# Designing a nanobody against a Bacteroidota RNA methyltransferase

The target is an RNA methyltransferase from Bacteroidota, possibly just one domain of it. Its binding site combines strands bearing greasy side chains with loops that mix hydrophobic and charged ones.

Target sequence: MAYDHLLASRIGNLLTLKNVDFTEKDMMGGRIFQVDGKMLCGIHLDKRYGDHLLMARVGEVAYPQALAMDVCLPMDFTGRPMKGYVFVTPAGFVDDDSLGYWLDQCLVFNPLAKASKK

Starting nanobody: EVQLVESGGGLVQAGGSLRLSCVASGIDFDNYILAWYRQPPGNERDWVATILNGEPYYADSVKGRFTVSRDNAKNTLYLQMNSLEPEDTATYYCWDMVDNIWGQGTLVTVSS

A model of the two together, with the target as the first chain:
Amino acid sequence: MAYDHLLASRIGNLLTLKNVDFTEKDMMGGRIFQVDGKMLCGIHLDKRYGDHLLMARVGEVAYPQALAMDVCLPMDFTGRPMKGYVFVTPAGFVDDDSLGYWLDQCLVFNPLAKASKK
Amino acid sequence: EVQLVESGGGLVQAGGSLRLSCVASGIDFDNYILAWYRQPPGNERDWVATILNGEPYYADSVKGRFTVSRDNAKNTLYLQMNSLEPEDTATYYCWDMVDNIWGQGTLVTVSS
């Protein structure tokens, strides 16, 4: 399955405007954005939901508040909710301000995330 | 610490089959989103297959020939590769999306 390339461009453009160095990787019928070698966020075309979801790594501190928002779903790729990760529905990233909000949440957590050694 | 170990690679004739395994060790497997990548000789690593909450996803080049599965009880991701072609020759890697951890890789060589 192919991800929405226009959405990926929106994310890339916003990260560029925020002066963030990032890389991208195709995966899971979607696109993963990485900062400092760690997952920041991504795009997933979800068969159950029937549309694109933003994968947002917000961390365990921000997770309860993010999950309580109407535009968020638990990220459950392993079969159970993954603490620190939410899906954001299209209503939650409809414009660049709302998408930028989620990018900022992910960017706040990213330096605290542990990456694999080497 | 999380480690990913691939196995099951080898030399196989075109049309043959192999089953790869990626065993994750360390902490809670529930927080690892695992995928298969492959790196053909002299090329970049390309995504091959992922399984998310029971739903498999494949690169177009392997659809219908490869089957990905996940056994949470065994902390293992599998890749069943059927109808292998010489173009499938590559080092196959298991990758953890969340923490950006790669395994050591397992070599698959498909001879004509």

Numbering runs sequentially along each chain, without an antibody scheme, and swaps are always in the binder. Every structure and binding change here is a computational prediction, not an observation.

## CDR2 and the hydrophobic patch

Asn31→Arg/Leu52→Phe is predicted to strengthen binding. The binder's Leu52 touches target Met28 and Phe77; the larger phenylalanine also reaches His44, Met75 and Phe87. Binder Arg31 replaces a barely engaged asparagine but sits near the like-charged target Arg57. Fuller hydrophobic packing is the likely gain, though neither swap is tested alone. Both carry forward into the best design so far.

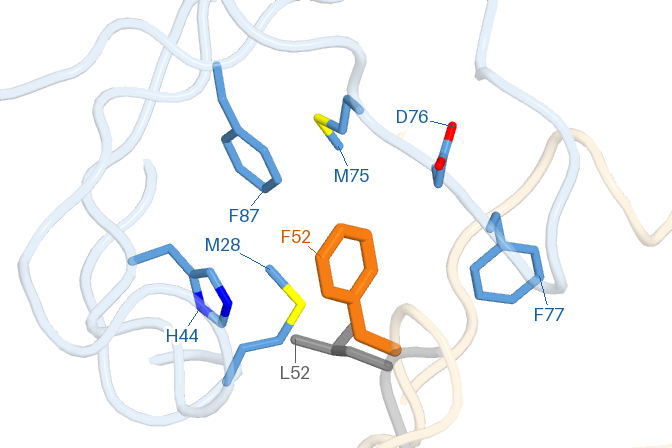
Leu52→Phe, with the old side chain gray, the new one orange, and target residues including Met28, Met75, Phe77 and Phe87 blue. Dashes in these pictures mark polar contacts in a single prediction; a bond that most other predictions lack is treated as absent in the text.

## The edges of the site

With Val98→Phe/Asp99→Asn, predicted affinity falls sharply. Binder Val98 only grazes target Arg57, Met82 and Tyr85, and binder Asp99 lies loosely by target Lys114. The mutant cannot be placed reliably, so crowding and lost charge are only guesses.

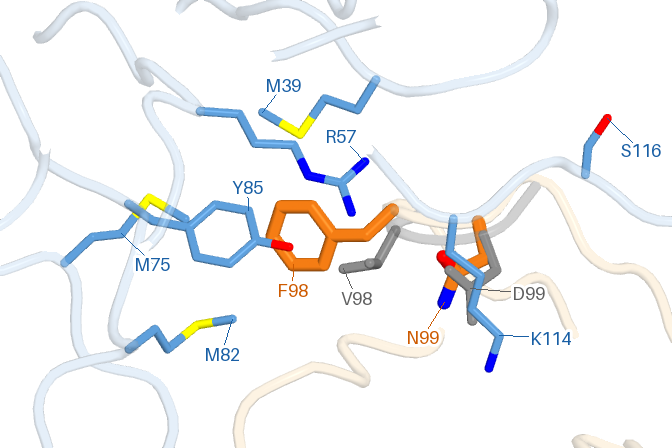
Val98→Phe/Asp99→Asn near target Arg57, Tyr85 and Lys114.

Gly54→Glu/Asp99→Gln is predicted to weaken binding greatly, and its placement is uncertain. The original residues hardly touch target Arg48 and Lys114, respectively, so contacts explain little. Glycine may permit a CDR2 turn that other residues strain.

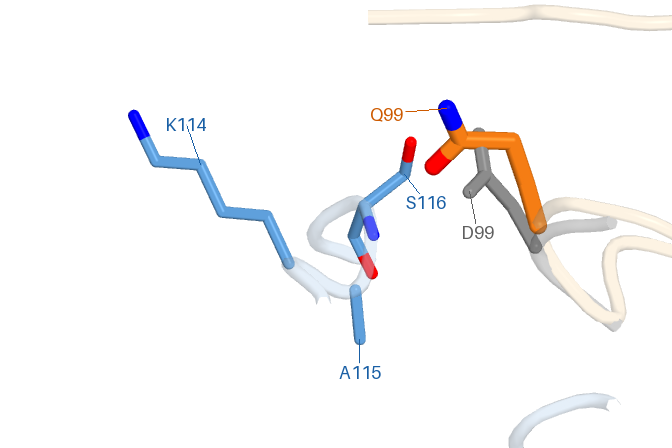
Asp99→Gln, overlaid on the earlier pose, near target Lys114 and Ser116.

Arg31→Val/Tyr32→Arg/Glu55→Tyr leaves predicted affinity essentially unchanged. Binder Val31 avoids the like-charge pairing and rests on target Arg80, while position 32 stays peripheral. Binder Tyr55 trades glutamate's salt bridge with target Arg48 for contact along that side chain, still touching Lys47. Gains and losses may cancel, and the swaps are not kept.

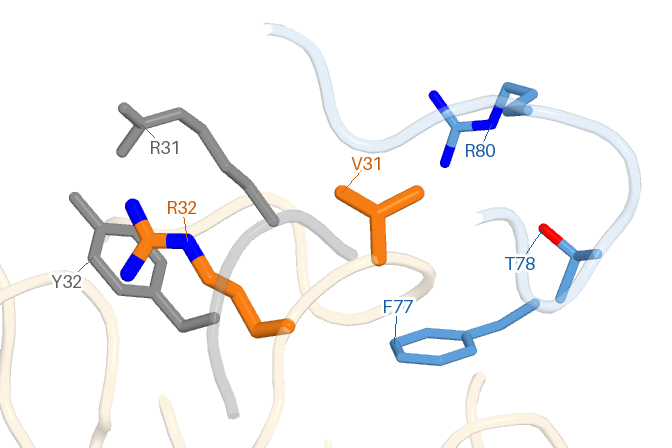
Arg31→Val/Tyr32→Arg beside target Phe77, Thr78 and Arg80.

Predicted affinity falls with Arg31→Pro/Val98→Gly. Binder Pro31 meets target Arg80 and binder Gly98 makes a backbone hydrogen bond to target Arg57, but binder Glu55 loses its salt bridge. Proline restricts a backbone and glycine loosens it, which may unsettle the loops.

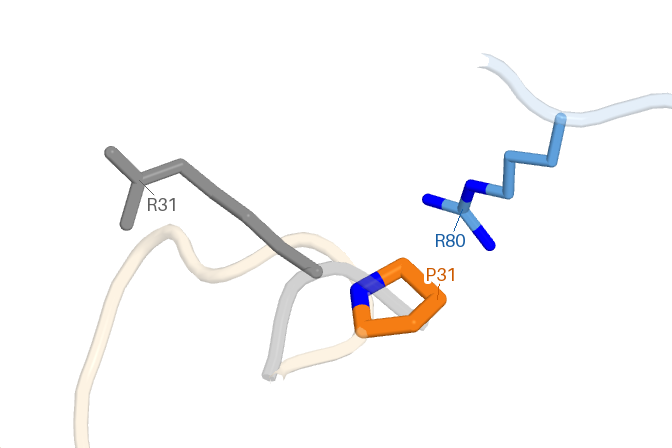
Arg31→Pro beside target Arg80.

## Around target Met28, His44 and Arg48

Asn53→His/Tyr57→Trp/Asn100→Tyr brings a steep drop in predicted affinity, with no trustworthy pose. Before the swaps, binder Tyr57 lies against target Met28 and Lys47 and hydrogen-bonds to His44. The binder's Asn53 contacts target Asp76, and its Asn100 bonds to the backbone of target Gly37. Larger rings may not suit these polar contacts.

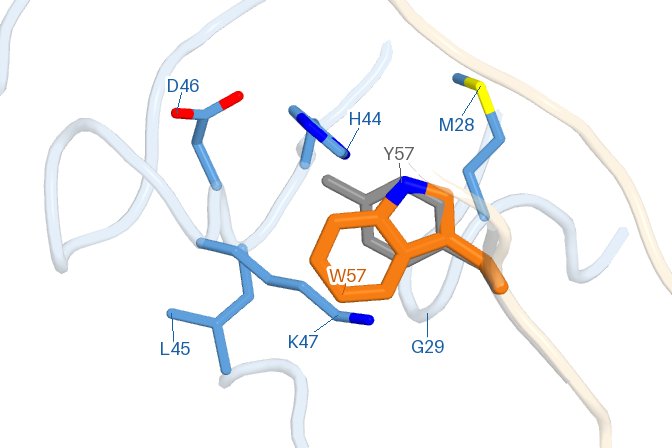
Tyr57→Trp, overlaid on the earlier pose, among target Met28, His44 and Lys47.

Phe52→Met/Trp95→Lys is predicted to weaken binding severely. It removes the binder's ring in the hydrophobic patch and another that covers target Lys25, Met27 and Ile32. No dependable complex emerges, but a lysine would plausibly be unwelcome between a positive charge and greasy side chains.

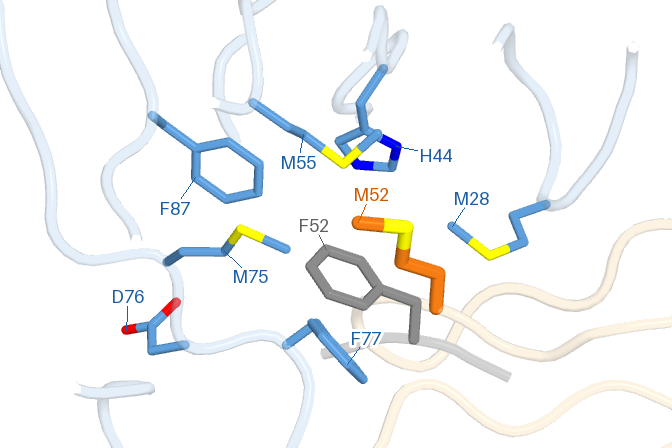
Phe52→Met among target Met28, Met75, Phe77 and Phe87.

For Thr50→Trp/Tyr57→His, predicted affinity again falls steeply, and the binding geometry is unresolved. Both original residues touch target Met28. Tryptophan may overfill the threonine's space, while histidine may be too short to reproduce tyrosine's bond to target His44.

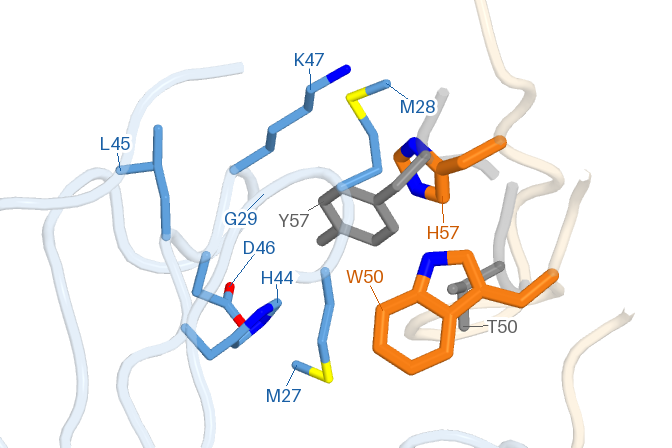
Thr50→Trp/Tyr57→His around target Met28 and His44.

Tyr32→Arg/Phe52→Tyr/Gly54→Asp is predicted to weaken binding greatly, leaving no credible pose. Binder Arg32 appeared earlier in a neutral mutant, so suspicion falls more on the hydroxyl added in the hydrophobic patch or the lost glycine near target Arg48.

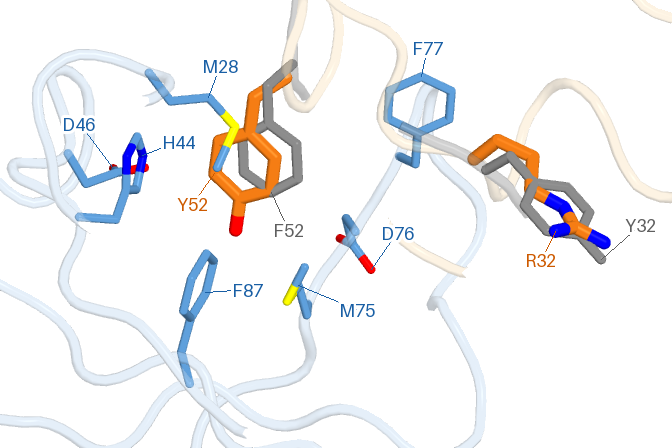
Tyr32→Arg/Phe52→Tyr, overlaid on the earlier pose, near target Met75, Asp76 and Phe77.

A large predicted loss also follows Ile51→Phe/Tyr57→Asn/Met97→Leu, which cannot be positioned reliably. Binder Ile51 hardly meets the target, but the other swaps remove the tyrosine at target His44 and a methionine nestled against target Met27, Ile32 and Met39. Branched leucine may fit there less readily than a flexible chain.

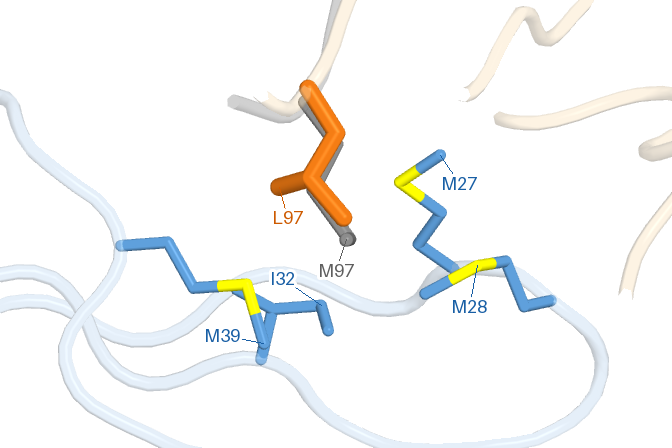
Met97→Leu beside target Met27, Ile32 and Met39.

Asn53→Asp/Gly54→Arg lowers predicted affinity sharply. Binder Asp53 gains a salt bridge to target Arg48 but sits near the acidic Asp46 and Asp76. Binder Arg54 approaches that same target arginine, and binder Glu55 loses its bridge to it. Repulsion probably outweighs the new pairing.

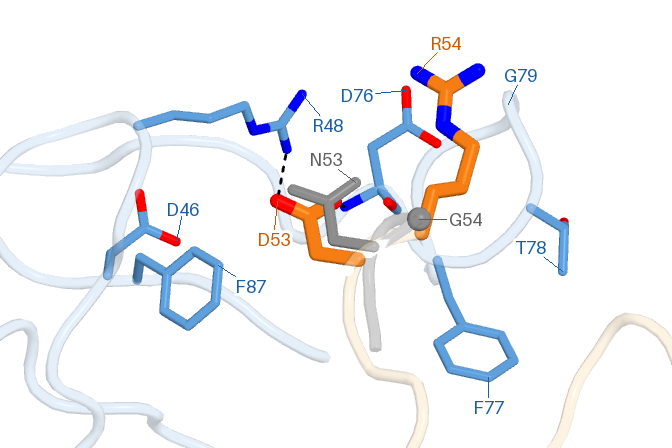
Asn53→Asp/Gly54→Arg near target Asp46, Arg48 and Asp76.

## CDR1, CDR3 and the target's arginines

Phe29→Tyr/Asp30→Gly is predicted to weaken binding greatly. Glycine gives up binder Asp30's salt bridge with target Arg80, a plausible cause. Binder position 29 goes from brushing target Phe77 to having no lasting contact, so any effect there may be on loop shape.

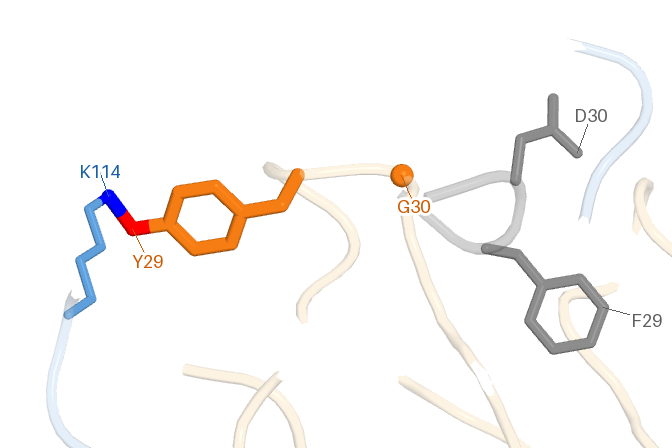
Phe29→Tyr/Asp30→Gly, with the old binder overlaid on the new pose and target Lys114 drawn.

Predicted affinity plunges with Tyr32→Asn/Asp99→Glu/Asn100→Ile, and the pose is uncertain. The first two positions make only marginal contact, but isoleucine cannot supply binder Asn100's side-chain hydrogen bond to target Gly37. Keeping the negative charge at binder position 99 is not enough to preserve this mutant's predicted binding.

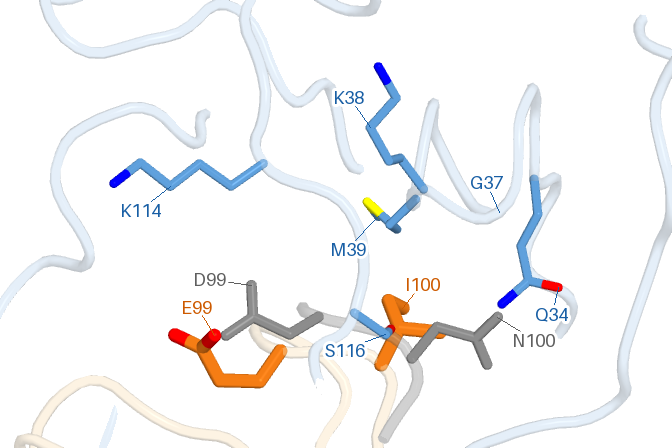
Asp99→Glu/Asn100→Ile near target Gln34, Gly37 and Lys114.

Arg31→Lys/Glu55→Tyr/Val98→Glu raises predicted affinity. Where valine scarcely reached, binder Glu98 forms a salt bridge with target Arg57 and a hydrogen bond to Tyr85. Binder Lys31 no longer sits close to that arginine, and binder Tyr55 lies along target Lys47 and Arg48. The new charge pair is the likeliest contributor, though it is not isolated. All three swaps join the best design so far.

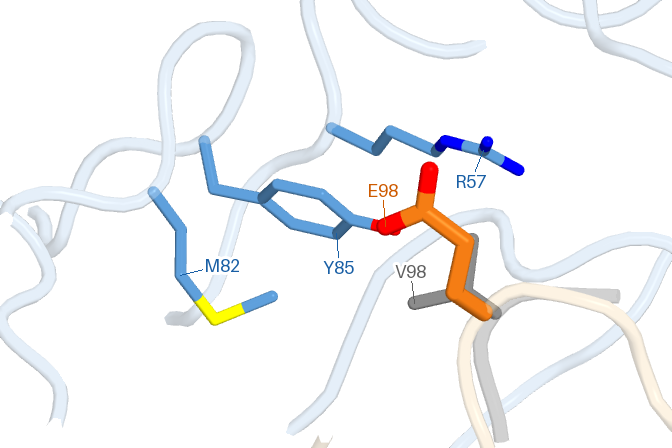
Val98→Glu beside target Arg57, Met82 and Tyr85.

## The hydrophobic center and its borders

Ala35→Phe/Tyr57→Ile/Met97→Tyr is predicted to weaken binding drastically, with no reliable placement. Binder Ala35 and Met97 already touch target Met27, so two added rings may crowd it. Isoleucine also cannot make binder Tyr57's hydrogen bond to target His44.

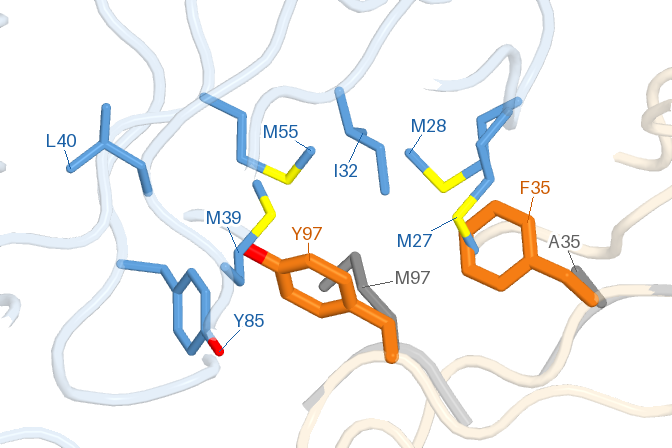
Ala35→Phe/Met97→Tyr, overlaid on the earlier pose, near target Met27, Met39 and Tyr85.

With Ile51→Thr/Phe52→Tyr/Tyr55→Leu, predicted affinity falls. Binder Tyr52 gains a hydrogen bond to the backbone of target Asp76 but loses contact with Phe77, possibly a poor trade. Binder Leu55 still touches target Lys47 and Arg48, while binder Thr51 loses isoleucine's faint contact.

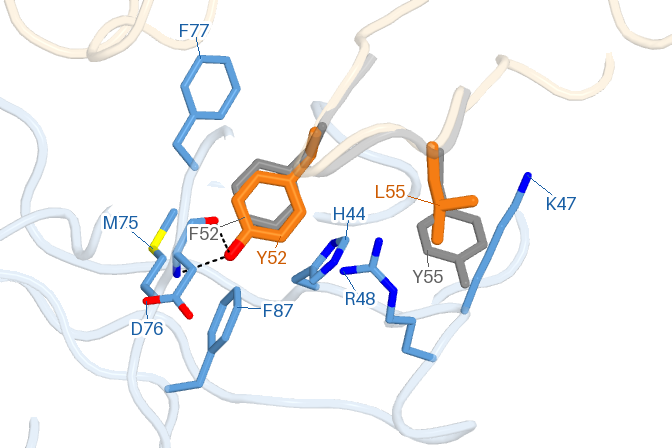
Phe52→Tyr/Tyr55→Leu near target Lys47, Arg48, Asp76 and Phe77.

Ile33→Arg/Tyr55→Trp causes a large fall in predicted affinity and yields no convincing complex. Binder Ile33 sits among target Met27, Met28, Phe77 and Met82, where burying a charge is probably costly. Tryptophan's bulk beside target Lys47 and Arg48 could also contribute.

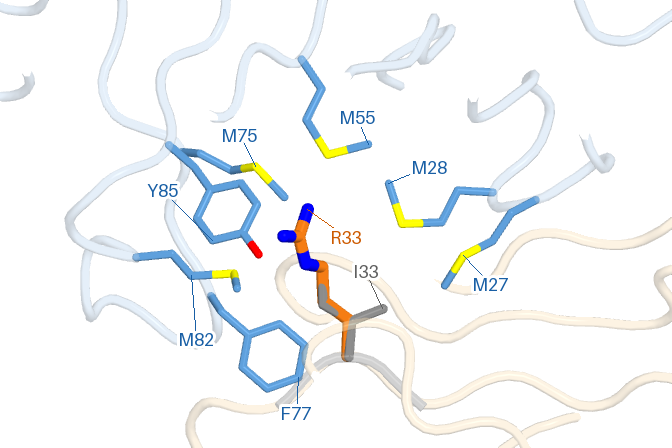
Ile33→Arg, overlaid on the earlier pose, among target Met27, Met28, Phe77 and Met82.

## The ends of CDR1 and CDR3

Phe29→Val/Ile101→Ser is predicted to weaken binding greatly. The original residues merely brush target Phe77 and Ser116, respectively, and neither replacement holds a contact. Binder Lys31 now lies near the like-charged target Arg80. These small changes hardly explain the loss; the swapped residues may support the binder's own loops.

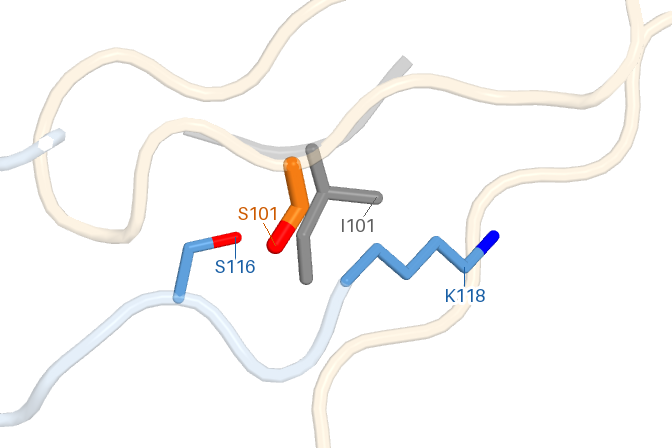
Ile101→Ser near target Ser116 and Lys118.

Lys31→Arg/Ile101→Val is predicted to strengthen binding, and both swaps are kept. Binder Arg31 shifts from lysine's light contact with target Phe77 and Met82 to skim the loop from Arg80 to Lys83. Binder Val101, like isoleucine, only just reaches target Ser116. The contacts do not explain the gain.

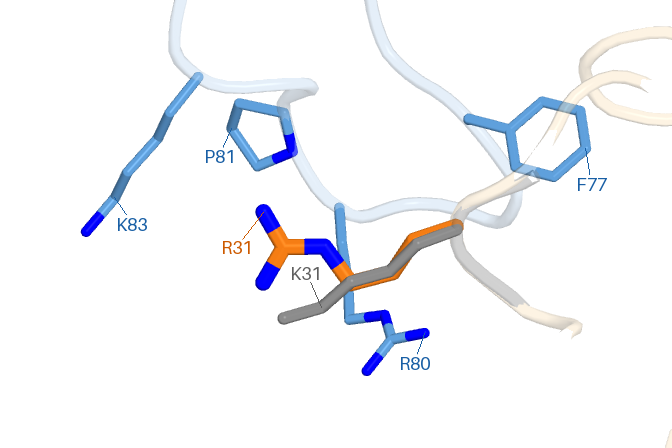
Lys31→Arg near target Phe77, Arg80, Pro81 and Lys83.

## What this target wants

The best design overall carries Asn31→Arg/Leu52→Phe/Glu55→Tyr/Val98→Glu/Ile101→Val. Its predicted binding is far stronger than the starting nanobody's, and its interface is modelled with confidence.

Final sequence: EVQLVESGGGLVQAGGSLRLSCVASGIDFDRYILAWYRQPPGNERDWVATIFNGYPYYADSVKGRFTVSRDNAKNTLYLQMNSLEPEDTATYYCWDMEDNVWGQGTLVTVSS

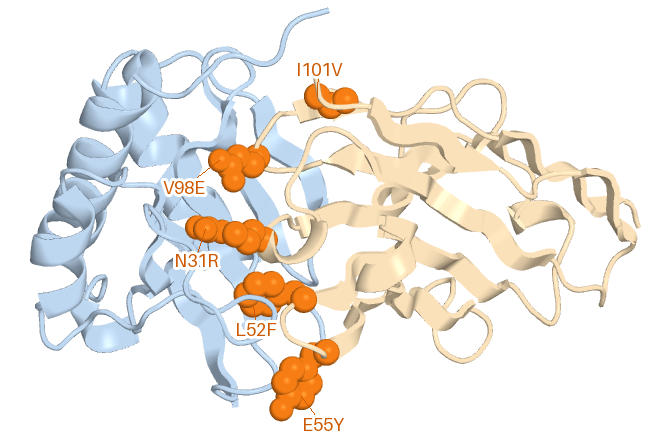
The final complex, with the target pale blue, the binder pale orange and side chains that differ from the start as orange spheres.

The predictions favor a closely fitted hydrophobic center, though swaps made in groups leave individual roles inferred. Binder Phe52 and Ile33 cover target Met28 and Phe77, while binder Trp95 and Met97 cover target Met27 and its neighbors. Binder Tyr57 supplies both a ring and a hydrogen bond to target His44, and small residues suit binder positions 35 and 50.

Around that center, the predictions favor acids facing the target's arginines: binder Asp28 and Asp30 at Arg80, and binder Glu98 at Arg57. Binder Tyr55 suits the long side chains of target Lys47 and Arg48, and binder Asn100 offers a hydrogen bond to target Gly37.

They disfavor charge or excess bulk in the center, and an acid at binder position 53 near the target's aspartates. Light contact does not make a position free to change: every mutant replacing the binder's Phe29, Ile51, Gly54 or Asp99 is predicted to bind more weakly.